Student: What is the target, and where does the binder sit?

Tutor: The target is the quinol monooxygenase YgiN from Bacteroidota. The binder, a nanobody, is modelled against the end of a helix, the following loop and the start of a strand. Both the structures and the changes in binding are computed predictions, not measurements.

Student: Here is the target sequence: MKAVKVTYTVAREFAEKNNQNIQAFLEEVKAIGDHGMRYHVFLAEDGKTFTHLSIYNNDASQKRFLALKTFLTFQQQRDENLESEPRIEALNLLHTSHAVFN

And the starting nanobody: QVQLVESGGGLVQAGGSLRLSCAASESLGSFSRVGWFRQAPGPEREFVATIDLVEKRYYYRNSVKGRFTISRDNAKNTVYLQMNNMKPEDTAVYYCAAPDESKTGVGEEDRYWGQGTQVTVSS

A model of the two together, with the target as the first chain:
Amino acid sequence: MKAVKVTYTVAREFAEKNNQNIQAFLEEVKAIGDHGMRYHVFLAEDGKTFTHLSIYNNDASQKRFLALKTFLTFQQQRDENLESEPRIEALNLLHTSHAVFN
Amino acid sequence: QVQLVESGGGLVQAGGSLRLSCAASESLGSFSRVGWFRQAPGPEREFVATIDLVEKRYYYRNSVKGRFTISRDNAKNTVYLQMNNMKPEDTAVYYCAAPDESKTGVGEEDRYWGQGTQVTVSS
């Protein structure tokens, strides 16, 4: 089981498009079914800083997600509109109130 | 202790070019990323460009993309910032930074920083 936190800031005029691109790759994930991942995206009060928290049951699930065309489109467009470097933190899942996977 | 030493700063006319160097005291392979930041008179250092050595990705602040190029020479343990078509708003002290891999945080206190090199762009 693998958890990753990614935080980044985009240009304010791009924030809405970034949100739309995130919706698109999450809709693709939902449409093709469970991939052994849980994915949450948060927006800070500044309206332009995003945090993605993802949990994968294994490396293969992560690789399949990272290869989605909608995710690659999101990533390319985000990387053209950055005001901060993306900060990537590998995390250990210690405790949950509910099972993450079945 | 990891040491990062910047060089190559100076005075340049608008539209001109400079190349900055960041020499590391350790192999670049010991870092997850190395990047350039800058501070003009004002509140905070801003991100300029980063090489993510794990993901093999390059990140640029949107205002410098297409004008600046970050690169590396592993044999010399050196990271470069090629700055082309420079503008007066690029005037700043430029810092090289890399994360302290013994720490889990990503704030300024969790990074090694160089002493900085001044870049001044005259109009």

Numbering runs sequentially along each chain, without an antibody scheme. What does Arg33Phe in the binder's CDR1 do?

Tutor: It is predicted to bind far worse. Arg33 forms a salt bridge with target Glu85 and a hydrogen bond to the backbone of target Pro86. Phenylalanine can make neither, and the variant cannot be placed reliably.

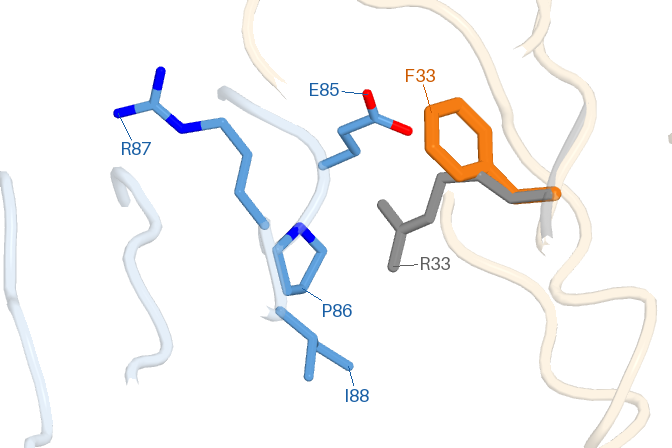
Arg33Phe overlaid on the earlier pose, with the old side chain gray, the new one orange, and target Glu85, Pro86, Arg87 and Ile88 blue. Only one of the repeated predictions is pictured each time, with dashes for its possible hydrogen bonds; the description keeps to bonds found in a majority of the models.

Student: And Asp52Ser in CDR2?

Tutor: Predicted binding is about the same. Aspartate only grazes target Ile88 and serine makes no lasting contact, so little seems to be at stake.

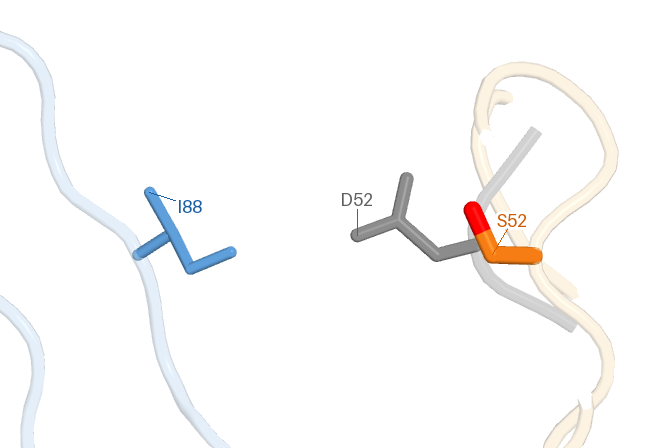
Asp52Ser beside target Ile88.

Student: What about Asp110Asn in CDR3?

Tutor: It leaves predicted binding essentially unchanged. Neither side chain engages the target, and the starting sequence remains the working design.

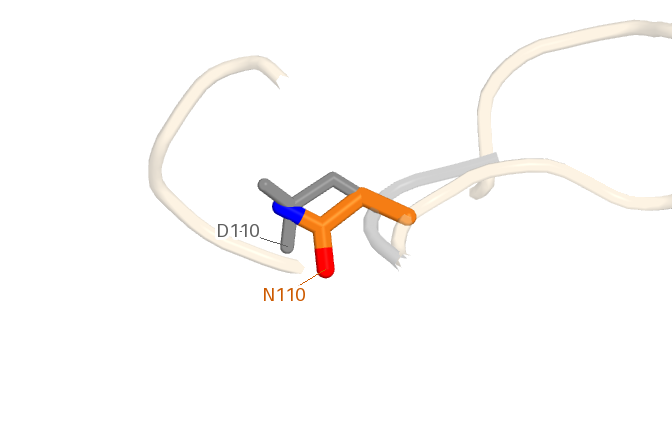
Asp110Asn, with no target residue near enough to draw.

Student: How does Tyr59Trp in CDR2 fare?

Tutor: It is predicted to bind better and becomes the working design. Tyrosine lies against target Asp79, Leu82 and Pro86. Tryptophan keeps those contacts, reaches Glu85 and hydrogen-bonds to Asp79. The larger ring's coverage may outweigh the loss of a hydrogen bond between binder Arg57 and target Gln75.

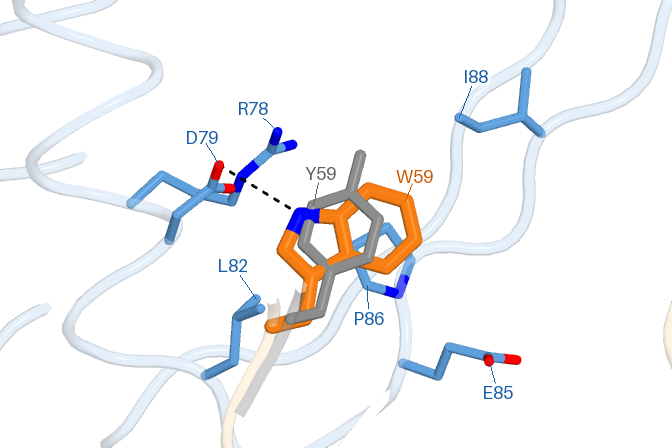
Tyr59Trp among target Asp79, Leu82, Glu85 and Pro86.

Student: What happens with Arg33Tyr?

Tutor: The substitution is predicted to weaken binding greatly, and no dependable pose emerges. Tyrosine can donate a hydrogen bond but lacks arginine's charge. Both aromatic replacements suggest that the pairing with target Glu85 matters.

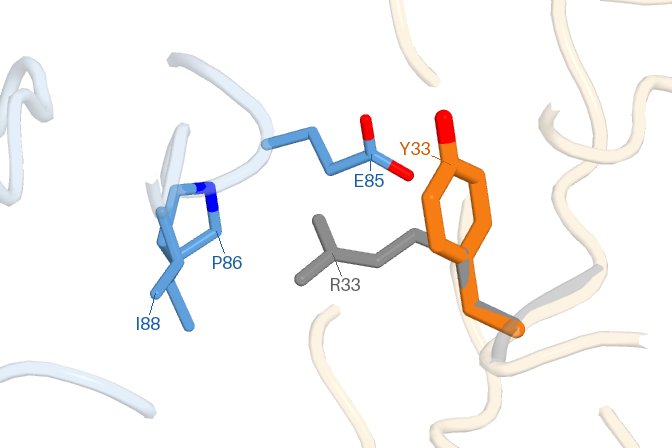
Arg33Tyr overlaid on the earlier pose, near target Glu85, Pro86 and Ile88.

Student: And Gly105Asp in CDR3?

Tutor: This is predicted to strengthen binding, so it joins Trp59 in the working design. Glycine brushes target Glu89, and aspartate only brushes Arg87 and Glu89. Elsewhere, binder Phe47 settles against target Leu82, and binder Tyr60 gains backbone hydrogen bonds with Asp79 and Leu82. A negative charge near Arg87 may help, though the benefit could be indirect.

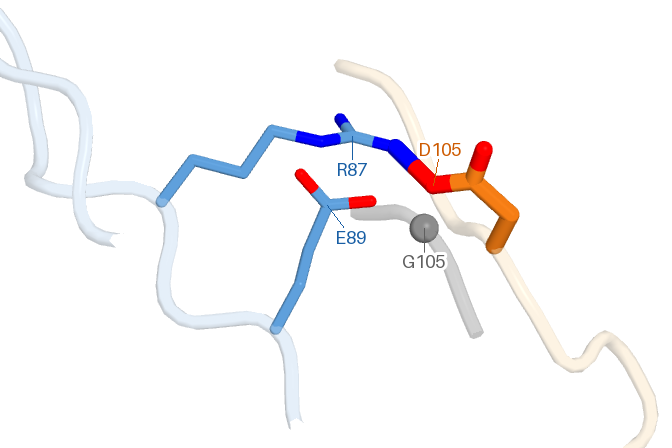
Gly105Asp near target Arg87 and Glu89.

Student: What does Arg111Tyr, also in CDR3, do?

Tutor: The variant is predicted to bind much worse. A salt bridge to target Glu85 becomes a hydrogen bond, and the new contacts of binder Phe47 and Tyr60 disappear. Glu85 appears to prefer a positive partner here too.

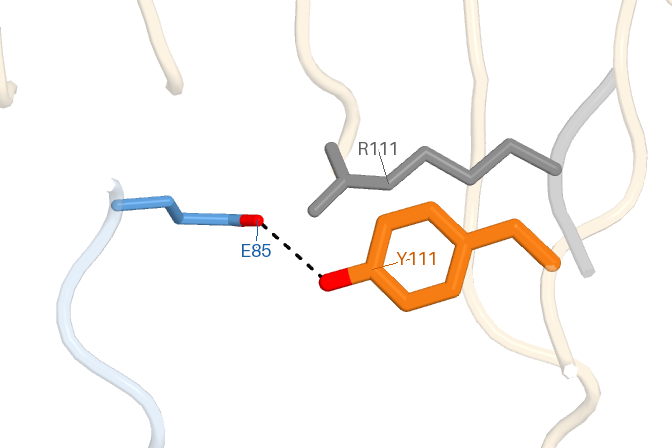
Arg111Tyr beside target Glu85.

Student: How about Thr50Gly in CDR2?

Tutor: It is predicted to bind worse. Threonine rests against target Glu85 and hydrogen-bonds to it, whereas glycine has no side chain to do so, which probably explains the cost. Binder Trp59 also loses a contact with target Ile88.

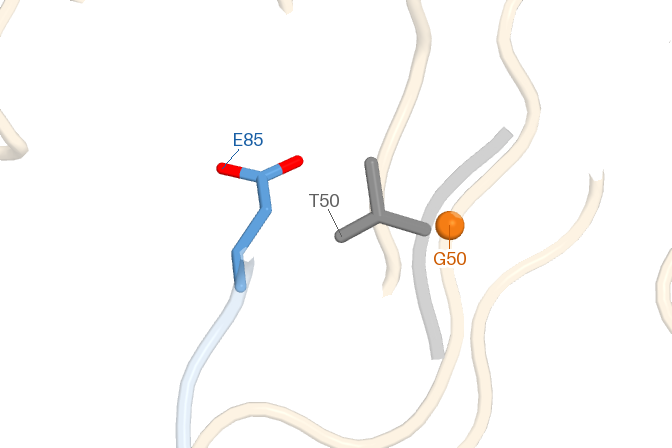
Thr50Gly beside target Glu85.

Student: And Arg57Trp in the same loop?

Tutor: Binding is predicted to weaken sharply. Arg57 forms a salt bridge with target Asp79, despite lying near the positive Arg78. With tryptophan there is no trustworthy pose, so either lost charge or added bulk could be responsible.

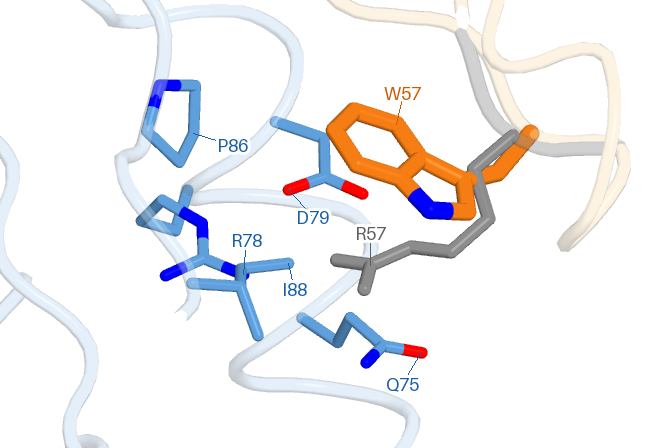
Arg57Trp overlaid on the earlier pose, near target Gln75, Arg78 and Asp79.

Student: What comes of Asp105Tyr?

Tutor: It is predicted to weaken binding. Tyrosine makes more direct contact than aspartate, hydrogen-bonding to target Arg87 and leaning on Glu89, and binder Arg33 gains a hydrogen bond to the backbone of target Pro86. But binder Phe47 leaves target Leu82, while binder Arg57 and Tyr60 lose their bonds to Asp79. Local gains can apparently cost more elsewhere, and Asp105 stays.

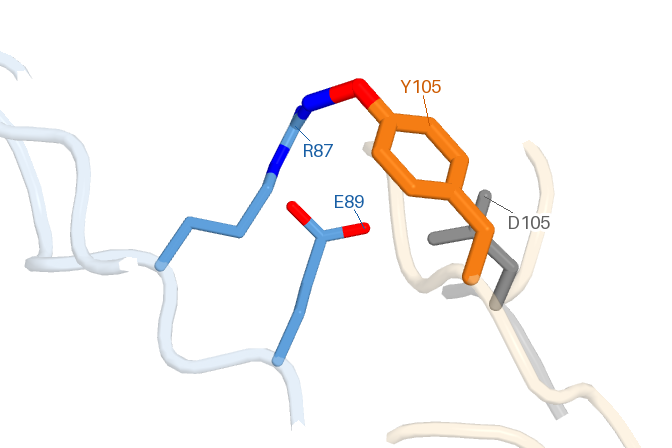
Asp105Tyr near target Arg87 and Glu89.

Student: What about Gly29Ser/Trp59Tyr, in CDR1 and CDR2?

Tutor: The pair is predicted to bind far worse. Position 29 has no stable target contact either way. Tyrosine gives up tryptophan's contacts with target Glu85 and Ile88. Binder Arg57 regains its bond to target Gln75, but Phe47 loses Leu82 and both Tyr60 backbone bonds go. The smaller ring may contribute, though the two effects are not separated.

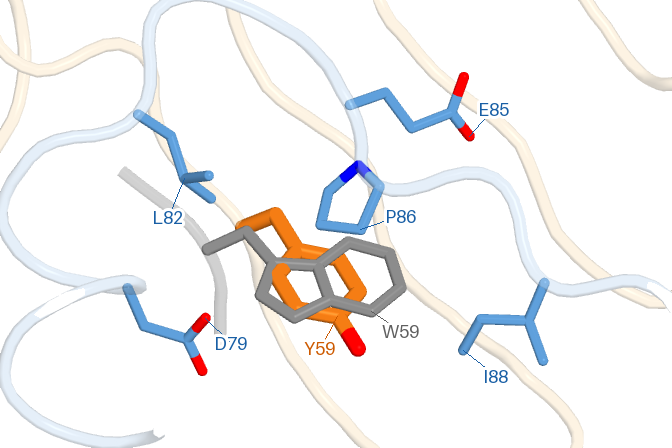
Trp59Tyr among target Asp79, Leu82, Glu85, Pro86 and Ile88.

Student: And Trp59Tyr/Pro99Ile, with the second substitution in CDR3?

Tutor: This pair is predicted to bind better and is carried into the working design, alongside Asp105. Tyrosine again covers only target Asp79, Leu82 and Pro86, and neither residue at 99 contacts the target steadily. However, binder Arg33 bonds to the Pro86 backbone, binder Glu55 meets Ile88, and binder Arg57 bonds to Gln75. Replacing proline might let CDR3 settle differently, but no variant isolates that. The value of tyrosine at 59 seems to depend on its context.

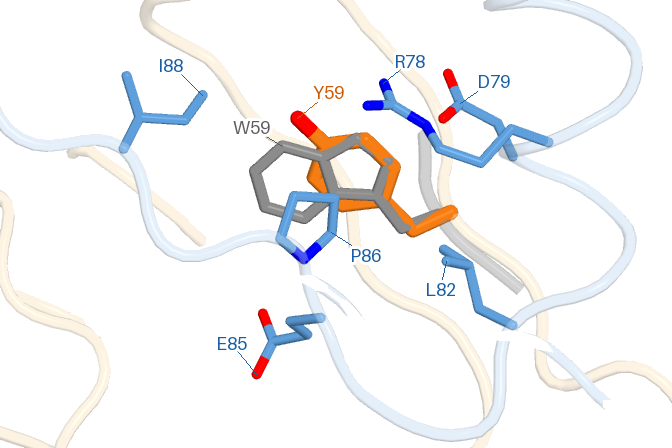
Trp59Tyr with target Arg78, Asp79, Leu82, Glu85, Pro86 and Ile88.

Student: What does Tyr58Val in CDR2 do?

Tutor: It is predicted to weaken binding greatly. Tyrosine only skims target Asp79 and valine makes no lasting contact, so direct contacts don't explain it. The interface seems to shift: binder Gly107 and Glu109 engage target Arg87, and Arg33 presses on target Glu85 but loses its Pro86 bond. Binder Phe47 and Glu55 also lose Leu82 and Ile88, respectively.

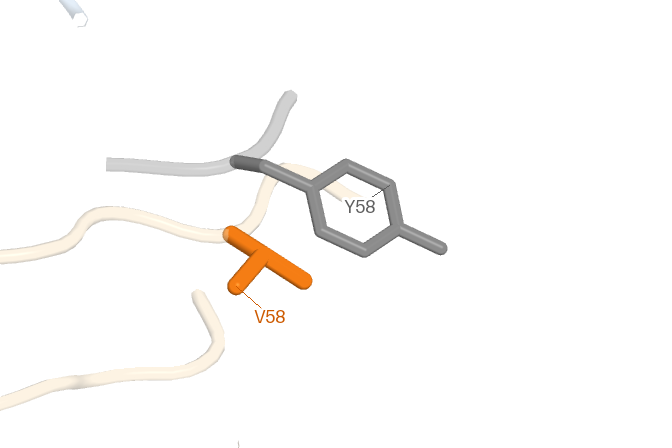
Tyr58Val, with no target residue close enough to show.

Student: How does Thr50Pro/Arg57Tyr fare?

Tutor: It is predicted to bind far worse, with no reliable placement. Proline removes the hydroxyl that bonds to target Glu85 and may distort the backbone. Tyrosine replaces an arginine that bonds to target Gln75 and pairs with Asp79. Either substitution, or both, could be the cause.

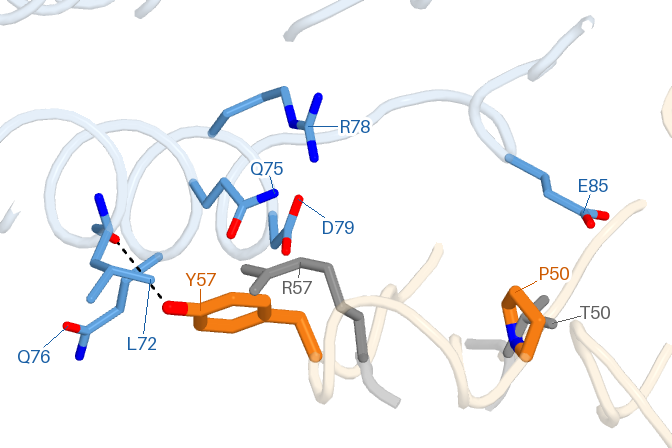
Thr50Pro/Arg57Tyr near target Gln75, Arg78, Asp79 and Glu85.

Student: And Arg33His/Asp105Gly?

Tutor: Much weaker binding is predicted. Histidine, shorter and mostly neutral, hardly reaches target Glu85, and glycine loses the salt bridge that Asp105 now makes with target Arg87. Binder Phe47, Glu55 and Tyr60 lose contacts too. Removing two charge pairs is a plausible cause, though their shares are unknown.

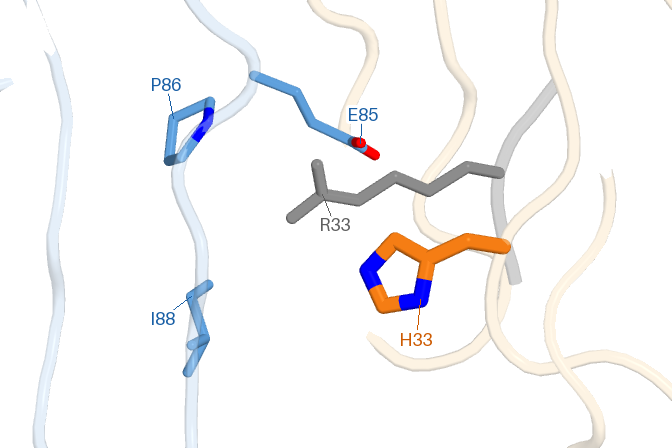
Arg33His near target Glu85, Pro86 and Ile88.

Student: What about Tyr59Arg?

Tutor: This variant is predicted to bind far worse. Arginine keeps tyrosine's contacts and adds a salt bridge to target Asp79, but puts positive charge near target Arg78. Binder Arg33 loses its Pro86 bond, Glu55 leaves Ile88, and Asp105 parts from Arg87. An aromatic ring probably suits this partly nonpolar patch better.

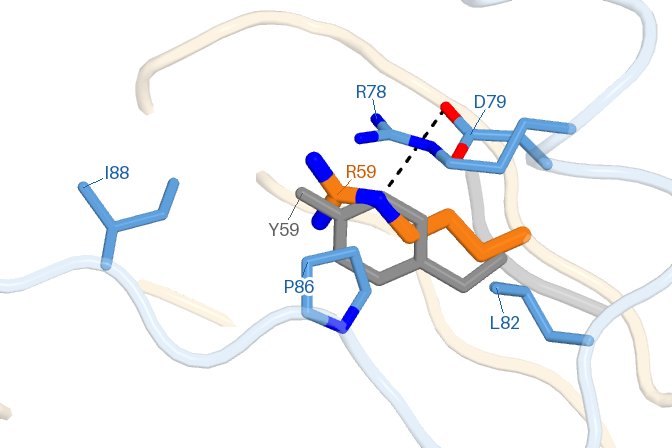
Tyr59Arg among target Arg78, Asp79, Leu82 and Pro86.

Student: Which design is best overall?

Tutor: The one carrying Pro99Ile/Gly105Asp, with position 59 back to tyrosine. It is predicted to bind far better than the start, and its interface is modelled with confidence.

Its sequence is: QVQLVESGGGLVQAGGSLRLSCAASESLGSFSRVGWFRQAPGPEREFVATIDLVEKRYYYRNSVKGRFTISRDNAKNTVYLQMNNMKPEDTAVYYCAAIDESKTDVGEEDRYWGQGTQVTVSS

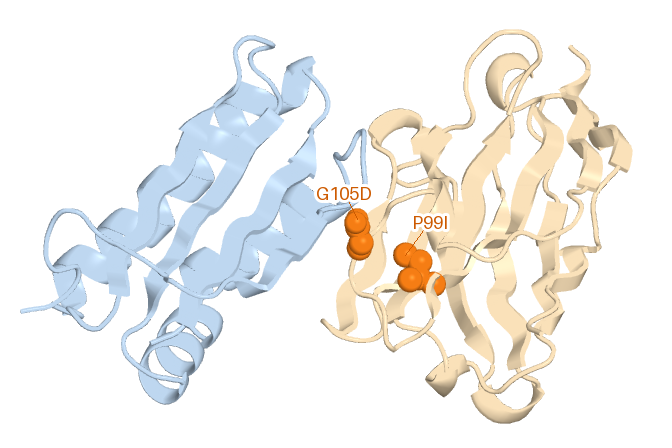
The final complex, with the target pale blue, the binder pale orange, and the Pro99Ile/Gly105Asp side chains as orange spheres.

Student: So what does this target want from a binder?

Tutor: The predictions favor surrounding target Glu85 with arginines at binder positions 33 and 111 and threonine at 50. They favor Arg57 facing target Gln75 and Asp79, aspartate at 105 near target Arg87, and an aromatic ring at 59 over target Leu82 and Pro86, in the best design tyrosine accompanied by Ile99. The binder's framework contributes through Phe47 packing and Tyr60 backbone bonds.

They argue against swapping those arginines for aromatics, removing the hydroxyl at 50, putting positive charge at 59 or shrinking Tyr58 to valine. A new contact seems worth having only if the rest of this network largely survives.